The starting design was a 90-residue helical minibinder set against the transcription elongation factor GreA from Candidatus Falkowbacteria. None of the binders described here was made or assayed; their structures and binding outcomes are all predictions.

Target sequence: MSDHIILTEEGKVKLEKELEQIKKVRLPAVIEKIEQAKEMGDLSENAEYHDAKDEQGLMMARASEIEGCLKIAIISEPNTSTDEVGMGSCFIAEDATGNRKEYTVVGFNEADPAVGRISNESPIGQAFMNKKPGETVEFEAPRGTIVFKIIEIK

Starting binder: SKKEKMERQLKVLKKVGKILDEYADPNFAKQPHLPDMLAADLDMELKKLQKAESEEEEYKVYSRILEVGKNYKEMFKNFIKSVEEIMKEQ

Co-folded model of the target and the binder:
Amino acid sequence: MSDHIILTEEGKVKLEKELEQIKKVRLPAVIEKIEQAKEMGDLSENAEYHDAKDEQGLMMARASEIEGCLKIAIISEPNTSTDEVGMGSCFIAEDATGNRKEYTVVGFNEADPAVGRISNESPIGQAFMNKKPGETVEFEAPRGTIVFKIIEIK
Amino acid sequence: SKKEKMERQLKVLKKVGKILDEYADPNFAKQPHLPDMLAADLDMELKKLQKAESEEEEYKVYSRILEVGKNYKEMFKNFIKSVEEIMKEQ
Repeated sequence: MSDHIILTEEGKVKLEKELEQIKKVRLPAVIEKIEQAKEMGDLSENAEYHDAKDEQGLMMARASEIEGCLKIAIISEPNTSTDEVGMGSCFIAEDATGNRKEYTVVGFNEADPAVGRISNESPIGQAFMNKKPGETVEFEAPRGTIVFKIIEIK
Repeated sequence: SKKEKMERQLKVLKKVGKILDEYADPNFAKQPHLPDMLAADLDMELKKLQKAESEEEEYKVYSRILEVGKNYKEMFKNFIKSVEEIMKEQ
């Protein structure tokens, strides 16, 4: 486990909102589902009961994760420097075939890989963090190593 | 137990599989690194699952695996809508 987690201000606010929604809306709703399943009491209710209990487990684990993240989070201002890739950096990378794509580093809860928004916690995001223009960057995927070259930090 | 852990893992993987099956977007394979990025994201979380020592830690990893699926699902939502519209015409 890392000693710290880096978040943007926007990412922190999003996590805080998710935590509130879990505690005030989602957990009460799941608890109600569990009570309704208990009141029906037969074999079909056992399946609904187990599904609701699993959902409760996931919600509680998510809430605990968010609380842990917020406890050890360091808030990073979006990096406007062109010296190296950081949180919020927008940069152009070129792969081994010469294809160029624009990436932006964001928090794990803000990722949208199809449009180039990559999480700083993902393998590709971790590979680019703190790298400079002209550097070659590699990340491991199950099919093999993927190689990029940083062309420009915008 | 170990059997209970495998059953929960299978349930989560089936949910991710359903999300991935909805990625029948013909452009998915043409985006040169998206499949590898998805596979790397999932591999990282599965390695964390191997190290998990409690049910609470397991659920945290399962939550992250579902988040990975959600992150990739959004790029195909228009495709999903198109399929749903075709199904309604039946």

The binder rested mainly on its second and third helices. Helix 2 covered a largely nonpolar target surface that included P113, P123, I124, F139 and P142. Helix 3 ran from the target's D54 and L58 across to F108 and P113, with binder R64 forming salt bridges to target E65 and E121. From helix 1, K11 reached the target's D54. Each candidate was made from the best design so far, called the current lead.

The first candidate combined E67->Q and N71->Q on helix 3, and gave a large predicted gain. E67 had made no steady contact, whereas neutral Q67 lay against the target's R62 and F108. Q71, a methylene longer than asparagine, still touched target A111 and P113 and added a hydrogen bond to the F108 backbone. Elsewhere, binder K15 formed salt bridges with target D51 and D54, and binder R64 no longer sat near the like charge of target R62. The credit could not be divided, and both swaps entered the current lead.

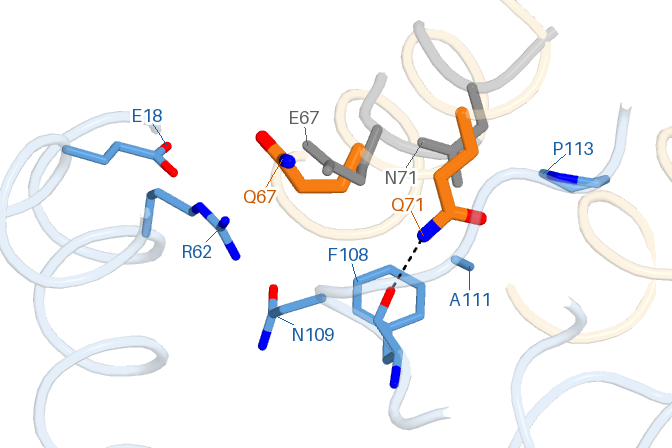
N71->Q and E67->Q, with old side chains in gray, new ones in orange, and target residues including R62, F108, A111 and P113 in blue. Here and below, any dashes link polar atoms that lie close in one sampled model; the text follows the consensus of the predictions, so the two can differ.

With M37->F and A39->R on helix 2 and R64->I on helix 3, predicted affinity was far lower. In the lead, M37 had touched target I124 and F139, A39 had met P142, and R64 had paired with the target's glutamates. The variant could not be placed reliably, so its contacts were unknown. Extra bulk on helix 2 and the missing positive charge were both plausible causes.

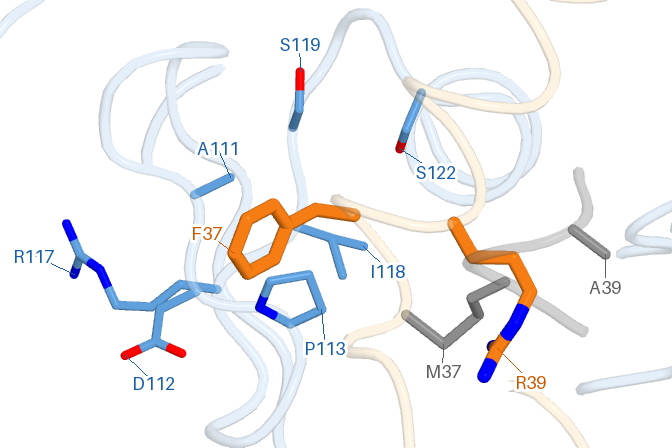
M37->F and A39->R, superimposed on the earlier pose near target P113, I118 and S122.

Y62->L and Q67->H, both on helix 3, ranked worse than the current lead. Binder position 62 only grazed target L58 with either side chain. H67 stayed against target R62 and F108 and even hydrogen-bonded to R62, but binder K15 lost its salt bridges. A new bond at the edited site may therefore have been outweighed by a loss on another helix.

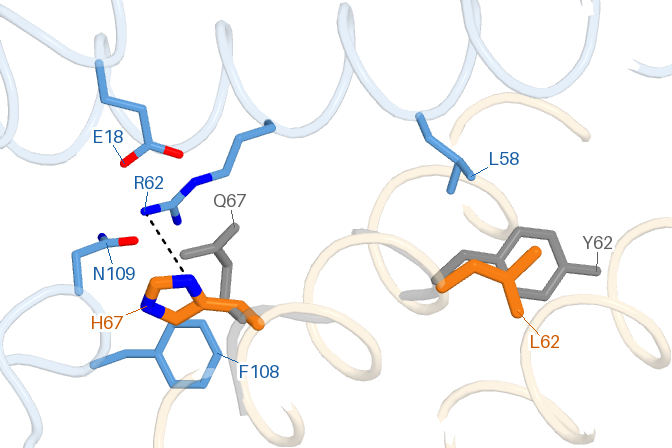
Q67->H and Y62->L beside the target's L58, R62 and F108.

Pairing V12->E on helix 1 with A40->D on helix 2 produced a large predicted loss. A40 had fitted against target P123, F139 and A141, while V12 had brushed D54. No dependable binding arrangement emerged for the variant. Burying a carboxylate among nonpolar groups is costly, which probably counted against D40, and E12 may also have been repelled by the target's D54.

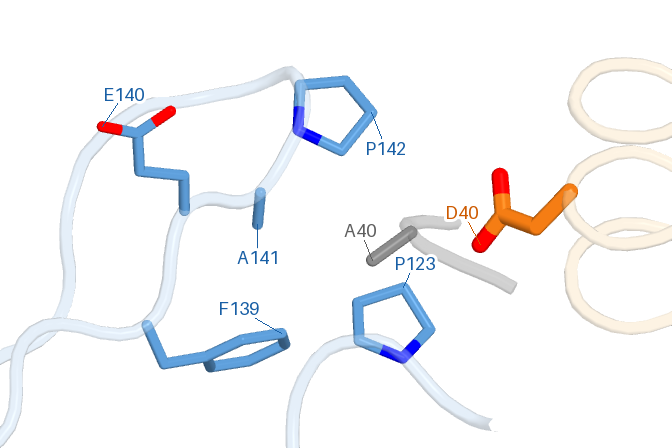
A40->D, overlaid on the earlier pose among target P123, F139 and A141.

When D41->E on helix 2 accompanied Y62->V on helix 3, predicted affinity decreased. Both positions turned glancing contacts into firmer ones, E41 with target S122 and P123, and V62 with L58. Yet binder K15 again let go of target D51 and D54. Since this also happened with leucine at 62, the tyrosine may have helped position helix 1, although neither swap was tried alone.

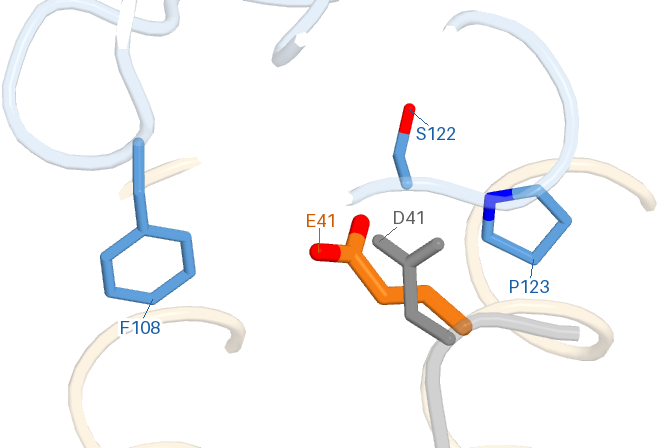
D41->E next to the target's F108, S122 and P123.

S63->R and Q67->R, on helix 3, were predicted to impair binding greatly. S63 had only skimmed the target, while R63 hydrogen-bonded to the backbone of its A61 and leaned on E65. R67 kept contact with target F108 and bonded to the N109 backbone, but brought a positive charge close to R62. That repulsion, together with the loss of the binder's K15 salt bridges, probably outweighed the added bonds.

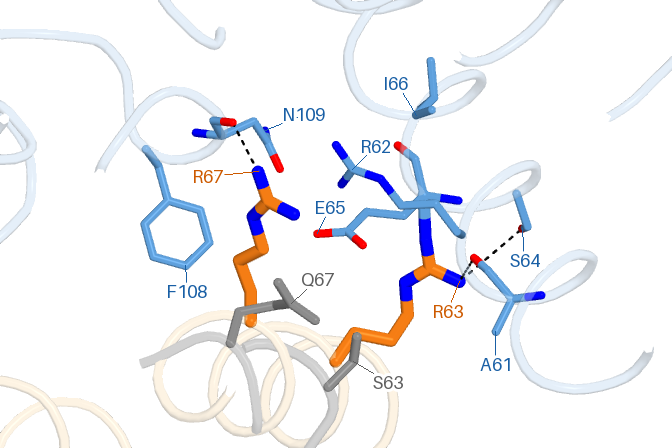
Q67->R and S63->R near target A61, R62, E65 and F108, with the old binder overlaid on the new pose.

V16->I on helix 1 and H33->N in the loop before helix 2 were predicted to improve binding. I16 rested on target L58 as valine had. N33 preserved the hydrogen bond to target D95 and the contact with F148, but gave up I146. Binder I86, on helix 4, now reached target P142, while binder D36 and M37 lost touch with A141 and F139, respectively. These mixed changes did not clearly explain the gain. Both swaps were carried forward into the current lead.

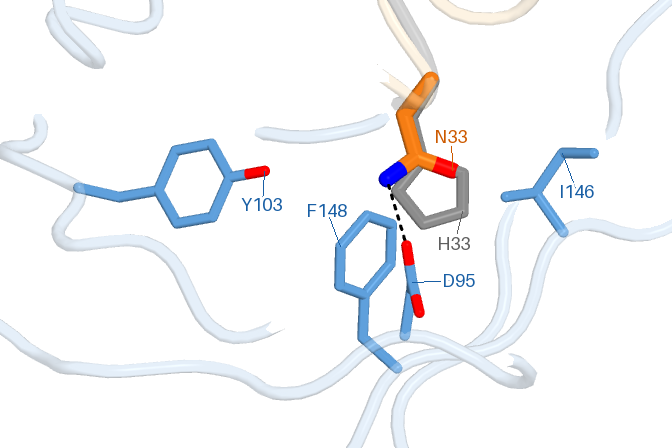
H33->N with the target's D95, I146 and F148.

A candidate carrying N33->V in that loop and S63->Q on helix 3 ranked far worse. Valine still met target F148, but its side chain could not hydrogen-bond to D95. Q63 traded serine's contact with target A61 for marginal ones with R62 and E65. The binder also lost the links from K15 to target D51 and from I16 to L58, plus Y59's hydrogen bond to D54, suggesting a broader loosening.

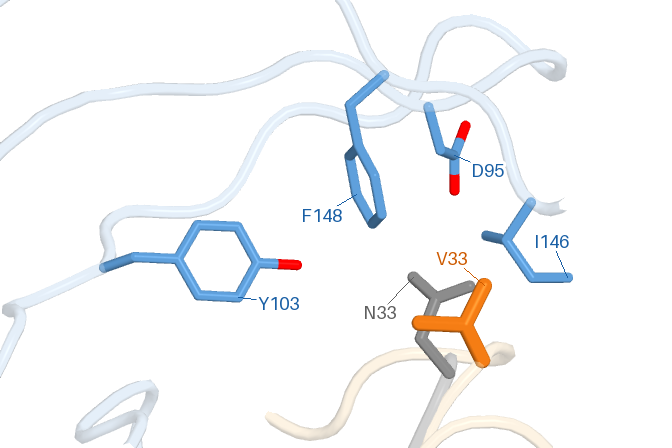
N33->V facing target D95, Y103, I146 and F148.

Predicted affinity decreased sharply with the loop swaps Q31->D and N33->V plus Q67->K on helix 3. Q31 had hydrogen-bonded to target K101 and the A114 backbone; D31 formed a salt bridge with K101 but left A114. V33 again lacked the bond to target D95, and K67, though still on F108, put a like charge beside R62. Any of these costs could have overwhelmed the new ion pair.

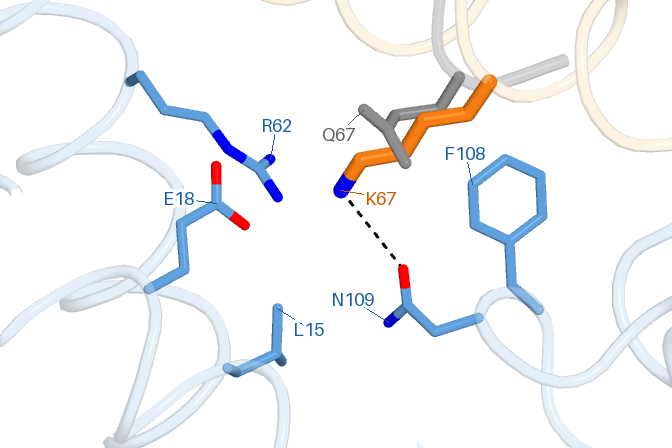
Q67->K near the target's E18, R62 and F108.

The combination of N33->Y in the loop, A39->S on helix 2 and R64->V on helix 3 brought a predicted loss. Y33 kept a hydrogen bond to target D95 and spread over I146 and F148, while S39 stayed on P142. V64 still touched target F108 but could not form salt bridges with E65 and E121. Their absence seemed the likeliest cause, although binder I86 also slipped off target P142.

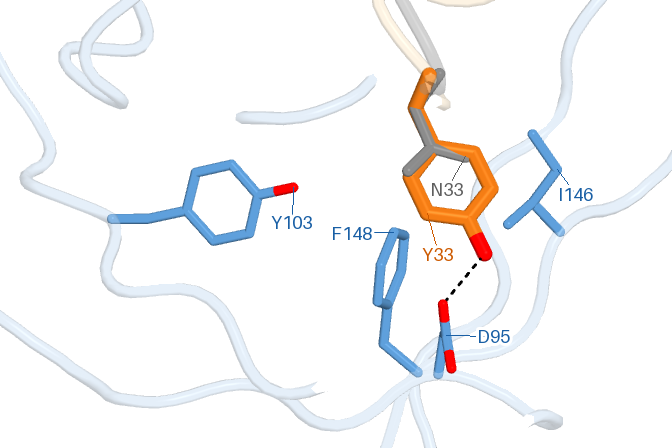
N33->Y alongside target D95, I146 and F148.

For R64->E and Y72->V, both on helix 3, predicted affinity was much lower. E64 remained against target F108, but a negative charge now faced E121 where arginine had formed a salt bridge. The shorter V72 lost tyrosine's contact with target P113, and binder K15 lost its acidic partners. Charge reversal probably hurt, as may the removal of an aromatic ring from a proline, usually a favorable pairing.

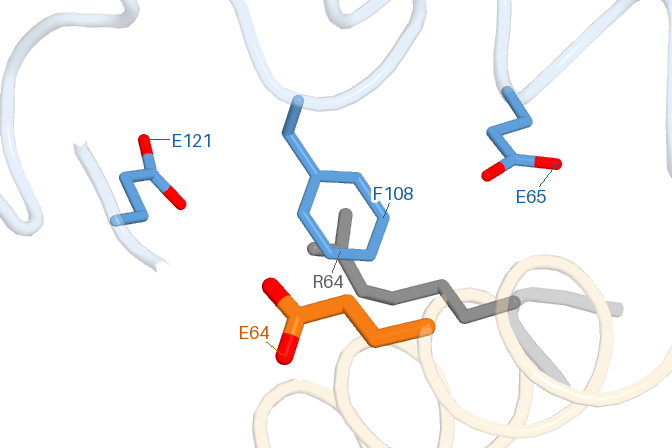
R64->E among the target's E65, F108 and E121.

K15->E, A40->L and S63->E, on helices 1, 2 and 3 respectively, together ranked far worse. No trustworthy pose was found, leaving only the lead's contacts as a guide. There, K15 had paired with target D51 and D54, which would be expected to repel a glutamate. Leucine may have been too large for alanine's place by target P123, F139 and A141, and E63 added a charge where serine had met A61.

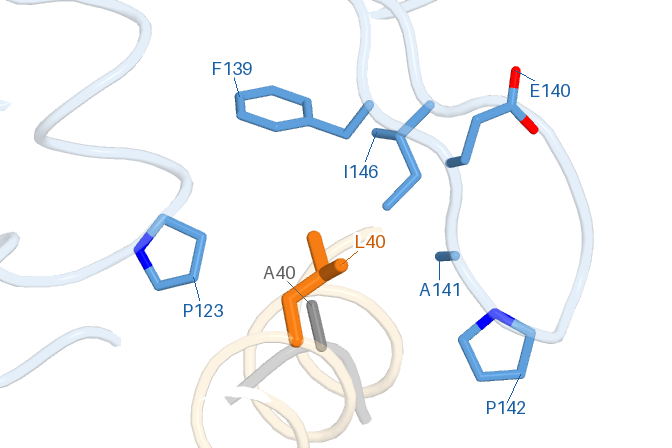
A40->L with target P123, F139, A141 and P142.

A large predicted loss followed K15->S on helix 1 and R64->W on helix 3. This candidate also lacked a reliable placement on the target. Serine removed the charge that had engaged target D51 and D54, and tryptophan removed the one that had engaged E65 and E121. A large aromatic side chain near target F108 apparently could not make up for those interactions.

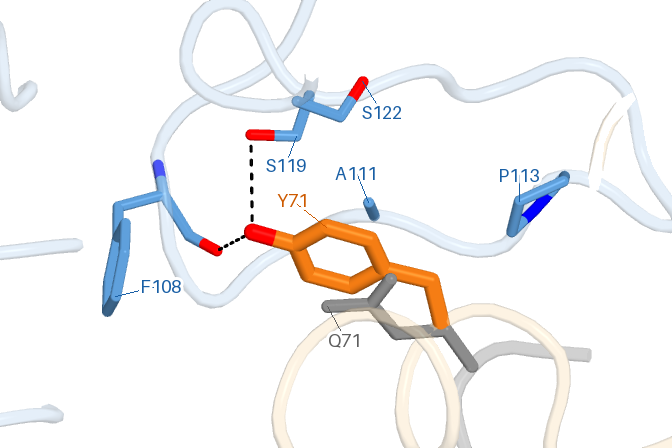
K15->S near the target's D51, D54 and L58.

The helix 3 swaps R64->M and Q71->Y were predicted to impair binding severely. Methionine retained some of arginine's long, flexible shape but none of the charge that suited target E65 and E121. Tyrosine replaced the amide that had bonded to the target's F108 backbone with a bulky ring. Either change could have been responsible, and the pose was too uncertain to reveal new contacts.

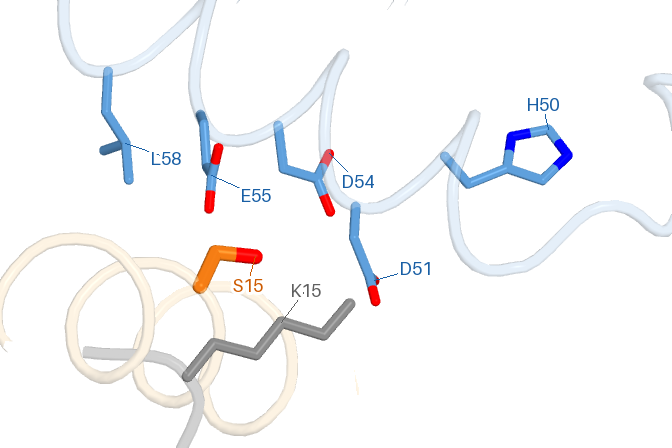
Q71->Y beside target F108, A111 and P113.

Q31->D in the loop and Q67->R on helix 3 left predicted affinity far lower. D31 touched target K101 and hydrogen-bonded to Y103, but lost glutamine's bonds to K101 and A114. R67 reached the target's N109 backbone while again sitting close to R62, and binder S63 left target A61. The binder's K15 salt bridges survived here, which strengthened the case against a positive charge at 67 without clearing D31.

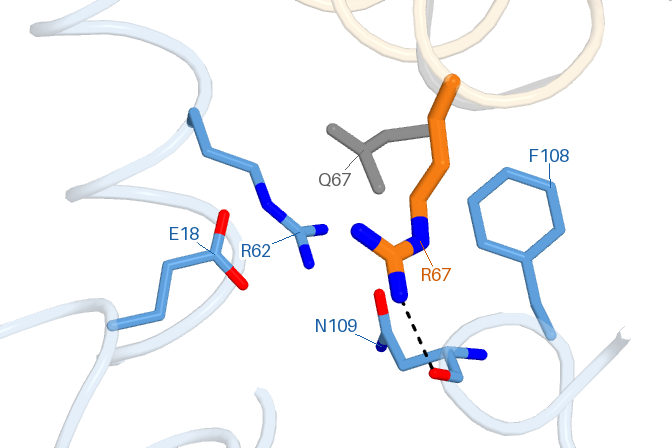
Q67->R with the target's R62, F108 and N109.

With E22->K on helix 1, D43->E on helix 2 and E74->V in the loop after helix 3, predicted affinity increased. Binder positions 22 and 74 had no lasting target contact before or after, and E43 lay on target P142 as aspartate had. The new interaction was a hydrogen bond from binder Q67 to target R62. The edited sites' contacts did not explain the gain, though a less negative binder may have suited the target's acidic patches. All three swaps joined the current lead.

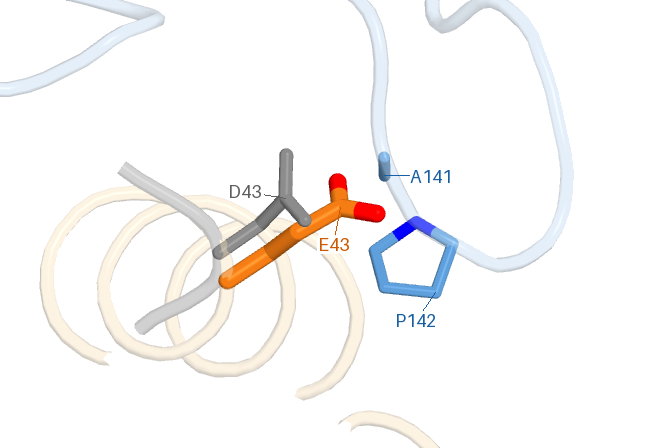
D43->E next to target A141 and P142.

E43->K on helix 2 and Y59->E on helix 3 ranked worse than that lead. K43 maintained the contact with target P142. Y59 had hydrogen-bonded to target D54 and lain across G57 and L58, whereas E59 only skimmed that helix. Losing the ring and its hydroxyl was the more likely cause, despite a new bond from binder S63 to the target's R62 backbone.

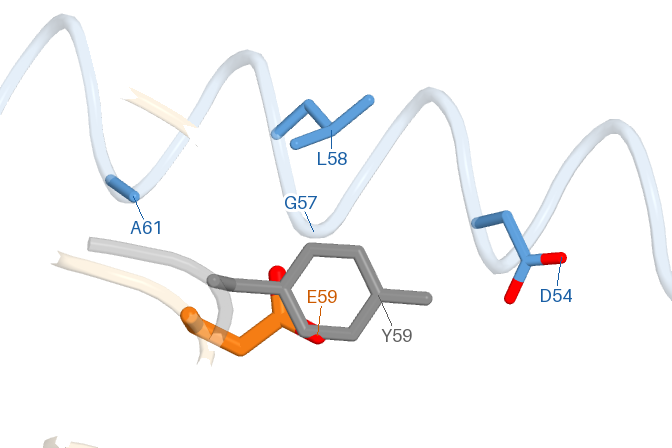
Y59->E opposite the target's D54, G57, L58 and A61.

The best design overall therefore carried V16->I, E22->K, H33->N, D43->E, E67->Q, N71->Q and E74->V. It ranked far better than the starting design, and its interface was predicted with confidence.

Final binder: SKKEKMERQLKVLKKIGKILDKYADPNFAKQPNLPDMLAADLEMELKKLQKAESEEEEYKVYSRILQVGKQYKVMFKNFIKSVEEIMKEQ

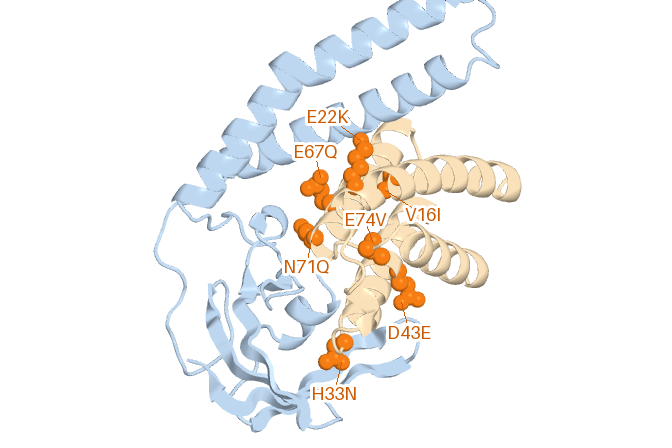
The whole final complex, with the target in pale blue, the binder in pale orange, and side chains that differ from the start as orange spheres.

Because swaps always came in groups, the lessons for single positions remained inferences. The predictions favored positive side chains at binder positions 15 and 64, with lysine facing target D51 and D54 and arginine facing E65 and E121. They favored neutral amides at binder 33, 67 and 71, hydrogen-bonding to target D95, R62 and the F108 backbone, respectively. Nonpolar packing completed the interface: a small A40, flanked by M37 and M44, covered the target's surface around P123, while binder I16 and Y59 met target L58, and binder L34 and Y72 met P113.

The predictions disfavored candidates that removed or reversed the charge at binder 15 or 64, put a positive charge at 67, placed bulk or an acid at 40, gave up the hydrogen bond at 33, or replaced the tyrosines at 59, 62 or 72.